The surface that this nanobody covers is built around a helical stretch that presents a tyrosine, a leucine and a valine. Nearby lie an arginine on a loop and a glutamate on a strand, while another tyrosine and two histidines extend the site across further helices. The surface belongs to a ParB/Sulfiredoxin domain-containing protein from Actinomycetes, and the sequence used may be just one domain of it.

Target sequence: MTVNWLDKPEDHDYQAATDYLTLVGEVDVVKRTVKALRNATLEYRKAKDILRAAHLDMLPKTNAHVARDLAKIAKDKSLSPILLVRGDARIGARLEIADGYHRVCASYLTDENTDIPCHLVSWA

Starting nanobody: EVQLVESGGGLVQPGRSLTLSCAASGFTISKYIMGWYRQAPGKQRELVAAIEGGGTNYADSVKGRFTISRDNAKNSIYLQMNSLRPEDTALYYCAAYSKEDDERYWGQGTQVTVSS

Co-folded model of the target and the binder:
């Protein structure tokens, strides 16, 4: 079974990223960062690398949001690419999954070797 | 059951200080992004301050005047509000965000009114 991905994130993914990032970043910085995410091109990353850099656990299929994404995969529906904000190990800042944490987990549970499409930018 | 209970609101004169408290139960706050939001009549709810681990974030309008803090032993967060202004008048909410569940929990709110 393979994971299908959209060519680009959907508009509501950027709003979700904004809602999350304003919990951990200043509003003006978040607005510039999300604008950069909209203008970024696709990169590809493995689920384990994303989760390790973000200091996040691999969530199980019993998690309701992961289960929903697994159901989409089973129906051959496409997932949105992941929105990422680069960390900085020099200051202890982790990678932020601005949108798509559960999609990363579902992708891994389907095929751990999937190259996950993402937009990856630095804090602006 | 997850609960957030705010306290410490009231009527204060401009220039004075007030401390809000939020006691959490049903979860351990150290694993969550914790924050204070406020909503004035006719306006959208806005983030005032947030804390995760050792990092803090503040709205521009409150920087230098407000301080968020956390006491993990009491499972509580606080908002120290100094140099209060009439535009700080709002219903202040405590909030918690779970990354795993993609859920935000809210308290009932505590009213802060800054008036002469």

All structures and binding effects described here are predicted by computer, not measured at the bench. Residues are numbered sequentially along each chain rather than by an antibody scheme. Each mutant is made from and ranked against the template, the best design so far, which at first is the starting nanobody. Substitutions are always in the binder, whose three variable loops are called CDR1, CDR2 and CDR3.

In the A50W+K99Y mutant, predicted recognition of the target is far poorer than in the template. Binder A50, in CDR2, only grazes target L23. Binder K99, in CDR3, hydrogen-bonds to target Y20 and lies against Y20 and Y101, although its positive charge is close to that of target R94. With aromatic rings at both positions, the nanobody cannot be placed reliably on the target, so there are no new contacts to read. Crowding is a plausible cause, but the blame cannot be divided between the substitutions.

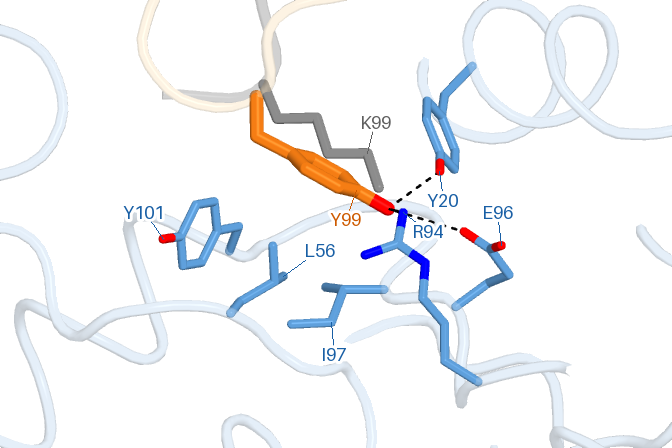
K99Y is shown with target Y20, L56, R94, E96, I97 and Y101, with the old side chain in gray, the new one in orange and target residues in blue. In every panel, a dashed line is a polar contact in that particular model; the text counts only contacts that most of the models share.

Against the template, Y97V is predicted to leave the nanobody a much poorer binder. Binder Y97, in CDR3, rests on Y20 and L23 of the target helix, and with valine in its place no dependable binding arrangement emerges. Valine is hydrophobic but short, and it probably cannot cover the surface that a tyrosine ring spans.

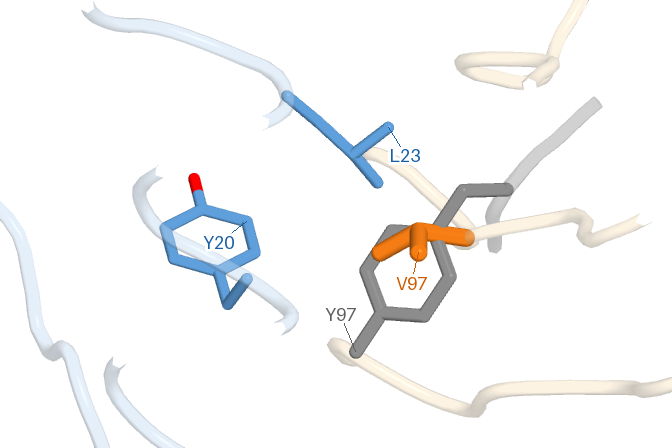
Y97V is shown beside target Y20 and L23.

Against this target, I33W is expected to make for a worse binder than the template. The isoleucine in CDR1 touches both Y20 and L23 of the target, whereas tryptophan keeps only L23. A larger side chain need not make more contact, and the broad, rigid indole seems to fit this space less well.

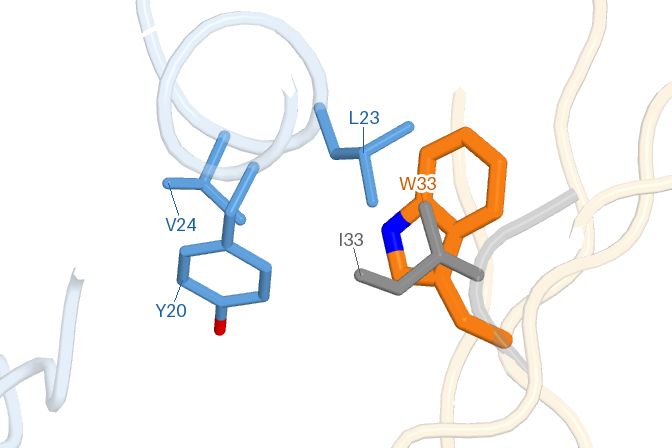
I33W is shown with target Y20, L23 and V24.

The binder with K99W+D102W is predicted to bind far less avidly than the template. Binder W99 keeps the lysine's hydrogen bond to target Y20 and its packing against Y20 and Y101, and it also reaches target L56. Binder position 102 leaves target H65 and settles against target Y20, D99 and H102. Elsewhere, binder R104 gains a hydrogen bond to the backbone of target D19, and binder E100 is no longer near the like charge of target D57. These changes look favorable and do not explain the loss, a reminder that contacts alone say little about strain or the cost of burying polar groups.

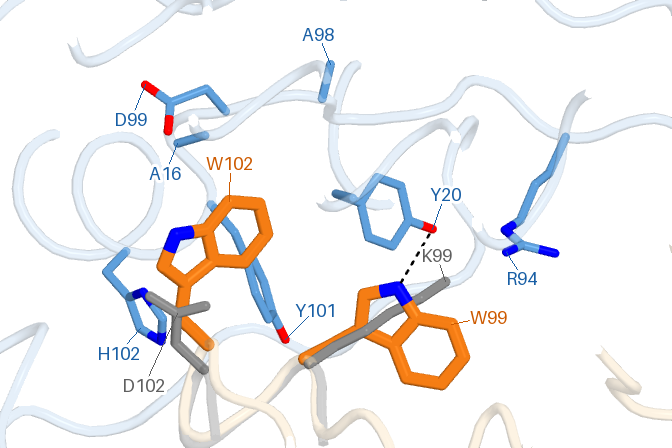
K99W+D102W is shown among target A16, Y20, R94, A98, D99, Y101 and H102.

For the Y97E+D101S mutant, computed affinity falls steeply relative to the template. Before the change, binder Y97 covers target Y20 and L23, and the backbone of binder D101 hydrogen-bonds to target H65. Afterward the complex is too uncertain to interpret. A carboxylate is a poor partner for a largely nonpolar patch, so Y97E is the natural suspect, although D101S may contribute.

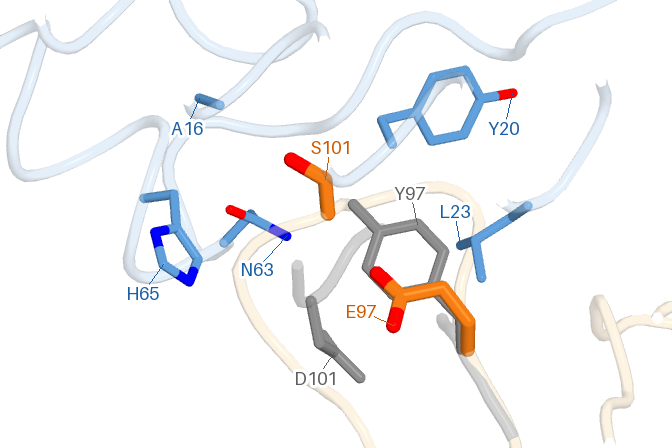
Y97E+D101S, laid onto the template's pose, is shown with target A16, Y20, L23, N63 and H65.

I33D+R104W is predicted to strongly disfavor complex formation. In the template, I33 sits against target Y20 and L23, while R104 in CDR3 just brushes target D19 and L23. The mutant finds no well-defined position on the target. Aspartate would have to shed water to occupy the isoleucine's nonpolar setting, which may be costly, but its effect cannot be separated from that of the added tryptophan.

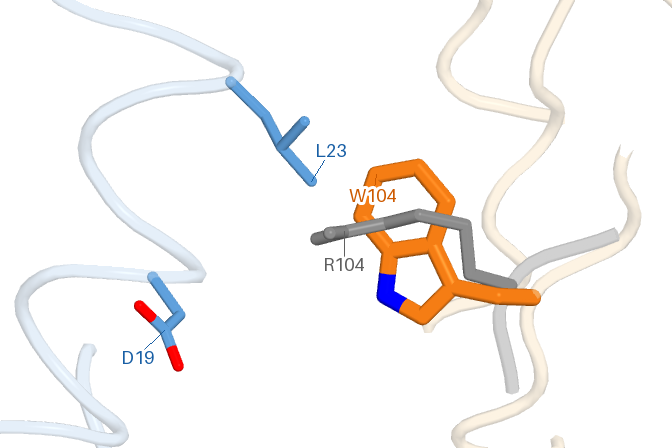
R104W, with the mutant laid onto the template's pose, is shown near target D19 and L23.

With Y97M, modelled recognition of the target is much poorer than in the template. The tyrosine's packing against target Y20 and L23 gives way to a complex with no trustworthy geometry. Methionine is longer and more flexible than valine, yet it also fails, which suggests that reach and hydrophobicity are not enough and that the flat ring matters.

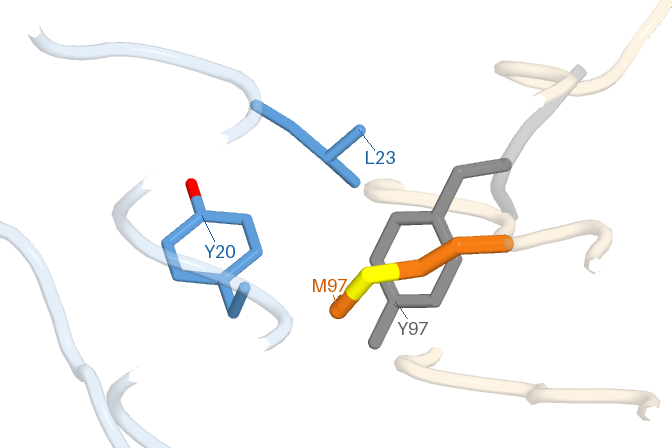
Y97M is shown next to target Y20 and L23.

Compared with the template, N57F is predicted to leave binding about unchanged. Binder N57, in CDR2, hydrogen-bonds to the backbone of target T22, G25 and E26 and lies against G25. Phenylalanine cannot make those bonds and instead leans on target V24 and G25. Nonpolar contact apparently makes up for the polar contact lost, but with no clear gain the template keeps N57.

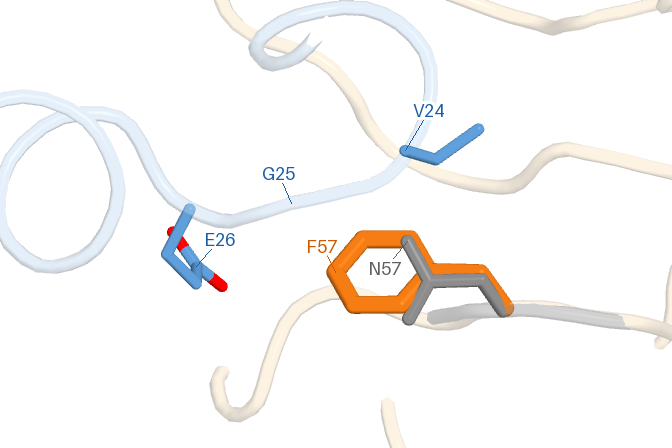
N57F, with the old binder laid onto the new pose, is shown with target V24, G25 and E26.

E52R makes for a better predicted binder than the template. Binder E52, in CDR2, forms a salt bridge with target R94, so reversing the charge puts two positive groups close together. However, R52 makes its own salt bridge with target E96, hydrogen-bonds to target Y20, and packs against target V24 and R94. Binder K99 adjusts too: it gives up its hydrogen bond to Y20, is no longer close to R94, and now touches target I97 and hydrogen-bonds to its backbone. The arginine's length seems to buy a network worth more than the original ion pair. E52R is carried forward into the template.

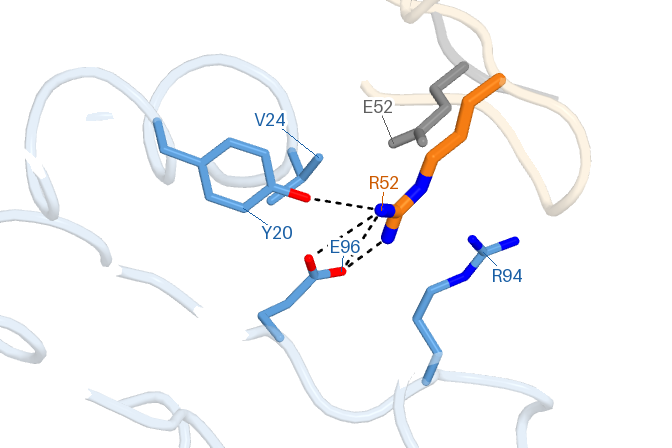
E52R is shown with target Y20, V24, R94 and E96.

The binder with D102Y is expected to hold the target far less avidly than this new template. Binder D102 lies against target H65, and tyrosine keeps that contact while adding packing and a hydrogen bond with target H102. The contacts do not account for the drop. Both mutants with an aromatic residue here fare badly, so perhaps the small, charged aspartate helps CDR3 hold its shape.

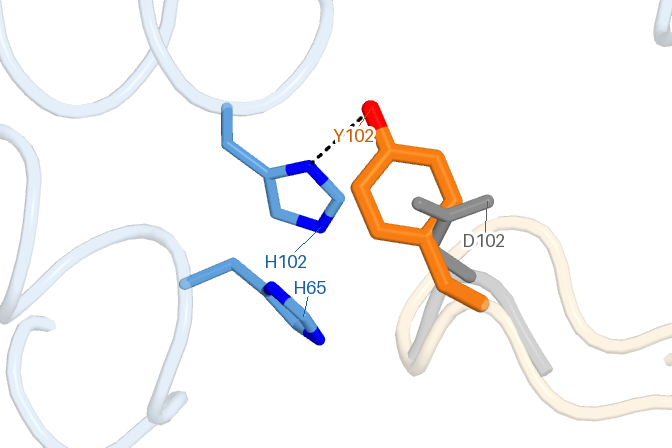
D102Y is shown beside target H65 and H102.

For the Y97L mutant, predicted affinity drops far below that of the template. Leucine still touches target Y20 and L23, as the tyrosine does, but binder K99 loses its packing against target I97. Touching the same residues is evidently different from fitting them equally well. The ring may offer a broader face and also help position the rest of CDR3.

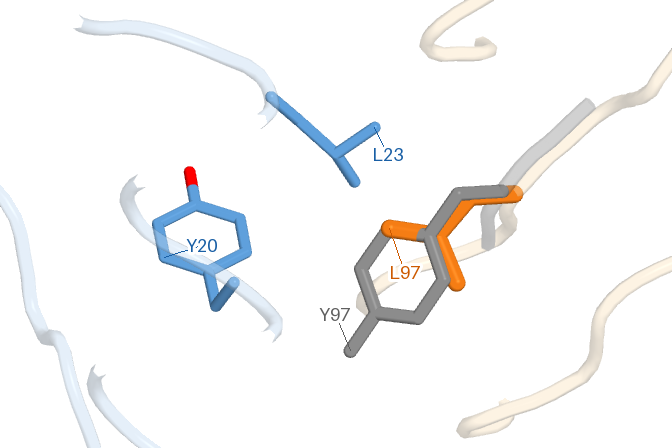
Y97L is shown against target Y20 and L23.

Y97M+E100Y is computed to weigh heavily against complex formation. In the template, E100 lies on target L59 and uses its backbone to hydrogen-bond to target N63 and H102, with its charge near that of target D57. Tyrosine would remove that repulsion, but the mutant also loses the ring that covers target Y20 and L23, and it has no reliable docked structure. Since Y97M alone is already very damaging in the starting nanobody, this pair says little about E100Y.

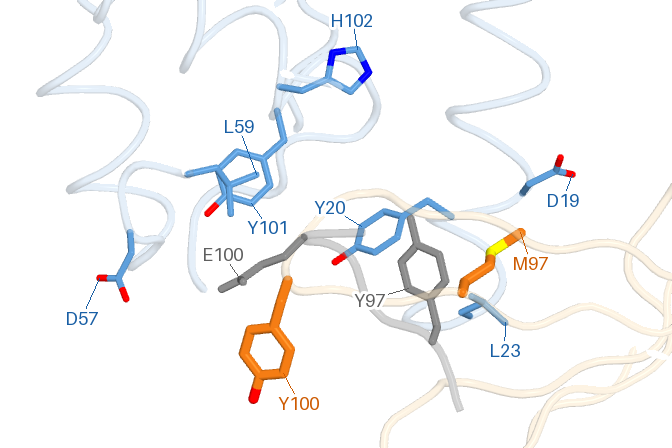
Y97M+E100Y is shown with target D19, Y20, L23, D57, L59, Y101 and H102.

In the G53E mutant, predicted recognition of the target improves over the template. Binder G53, in CDR2, makes only glancing contact with target R94, whereas E53 hydrogen-bonds to it through the binder's backbone. Framework residue L47 of the binder also comes to rest on target T22. One might expect a salt bridge from glutamate beside arginine, but none appears, so the benefit may come from a small resettling of the loop. G53E joins E52R in the template.

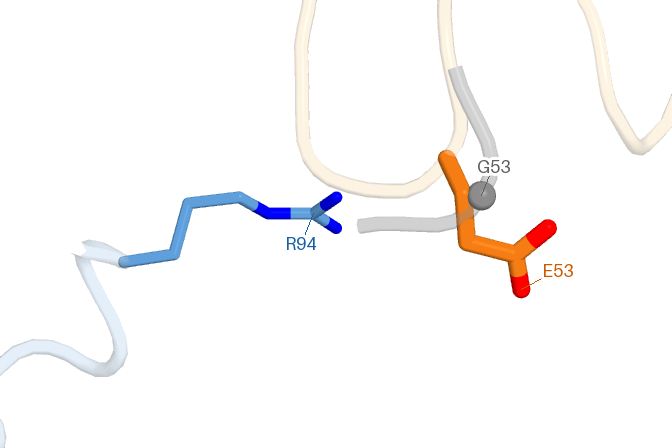
G53E is shown next to target R94.

Against the updated template, I33V is predicted to leave the nanobody a poorer binder. Valine, one carbon smaller than isoleucine, keeps target L23 but no longer reaches Y20. Binder L47 and N57 both lose their contacts with target T22, and although binder D60 moves clear of the like charge on target D28, that does not compensate. Taken with I33W, this suggests a position that prefers a side chain of intermediate size.

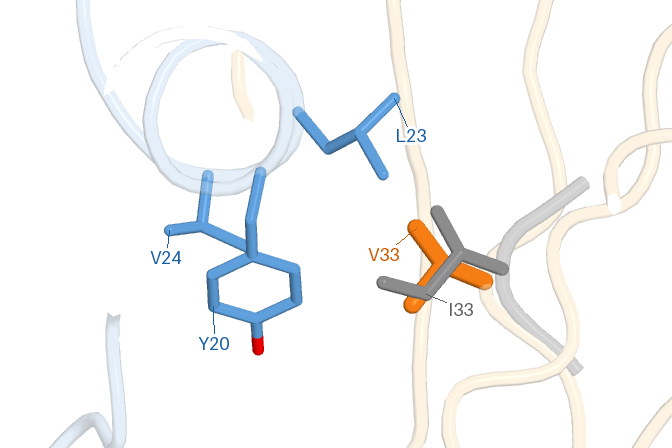
I33V is shown with target Y20, L23 and V24.

I33L+K99G is expected to make for a far worse binder than the template. At this stage binder K99 lies against target Y20, L56, I97 and Y101 and hydrogen-bonds to the I97 backbone, while binder I33 touches target Y20 and L23. No convincing complex is obtained for the mutant. Glycine removes the whole lysine side chain and loosens the loop, making it the likelier culprit, although neither substitution is tested alone.

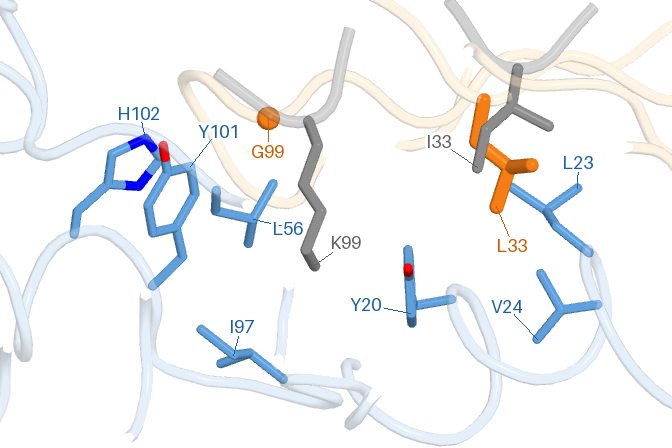
I33L+K99G is shown among target Y20, L23, V24, L56, I97, Y101 and H102.

The binder with I33L+R104K is predicted to bind more avidly than the template. Binder position 33 shifts from target Y20 and L23 to V24, and K104 lies against target L23, which the arginine only skims. The binder's framework joins in: Y37 packs against L23 and hydrogen-bonds to its backbone, while L47 moves from target T22 to V24. In exchange, binder R52 leaves V24, and binder N57 loses its hydrogen bond to the T22 backbone. The nanobody appears to reseat itself around L23 and V24, and the credit belongs to the pair. Leucine is thus tolerated at position 33 in this setting, which adds to the suspicion of K99G. Both I33L and R104K enter the template.

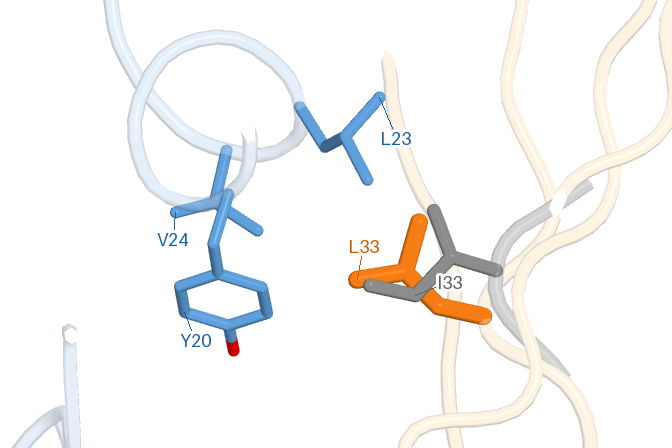
I33L is shown with target Y20, L23 and V24.

For the G55V mutant, modelled affinity falls sharply relative to the template. Binder G55, in CDR2, has no stable contact with the target, and valine scarcely reaches target G92. Nearby, binder E53 trades its backbone hydrogen bond to target R94 for a salt bridge. That trade hardly explains so large a loss. Glycine can adopt backbone angles that valine resists, so distortion of the CDR2 turn is a reasonable guess. G55 stays.

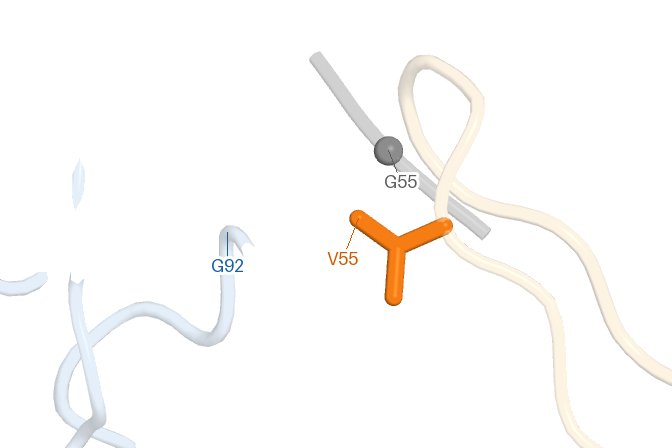
G55V is shown near target G92.

The best design of the series is I33L+E52R+G53E+R104K. It ranks far above the starting nanobody in predicted binding, and its interface is modelled with confidence.

Final nanobody: EVQLVESGGGLVQPGRSLTLSCAASGFTISKYLMGWYRQAPGKQRELVAAIREGGTNYADSVKGRFTISRDNAKNSIYLQMNSLRPEDTALYYCAAYSKEDDEKYWGQGTQVTVSS

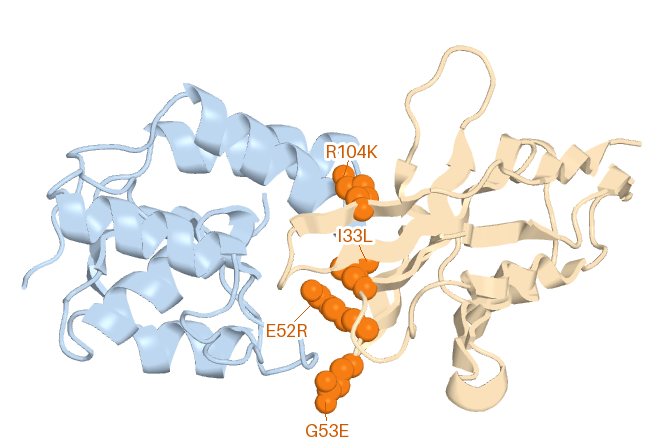
The whole final complex is shown with the target in pale blue, the binder in pale orange and the side chains that differ from the start as orange spheres.

What the predictions favor against this target is, above all, a close fit around its helical residues Y20, L23 and V24. Binder position 97 is best left as tyrosine, covering Y20 and L23, since valine, methionine and leucine each cost a great deal. Position 33 suits a medium aliphatic side chain, either isoleucine or, better, leucine paired with K104. That pair comes with binder Y37 and K104 on target L23, and binder L33 and L47 on target V24.

In CDR2, the predictions favor arginine at 52, reaching target E96 and Y20, glutamate at 53 beside target R94, and glycine at 55. Position 57 is more forgiving, taking asparagine or phenylalanine in the starting design. In CDR3, the best design keeps the long, slender K99 among target Y20, L56, I97 and Y101, along with backbone hydrogen bonds from binder E100 and D101 to target N63, H102 and H65, though none of these three binder positions is varied alone. The changes to avoid are removing the ring at 97, placing valine or tryptophan at 33, putting valine at 55 and adding an aromatic residue at 102. On the weaker evidence of paired substitutions, the predictions also argue against replacing K99 or setting a negative charge against the target's nonpolar helical patch.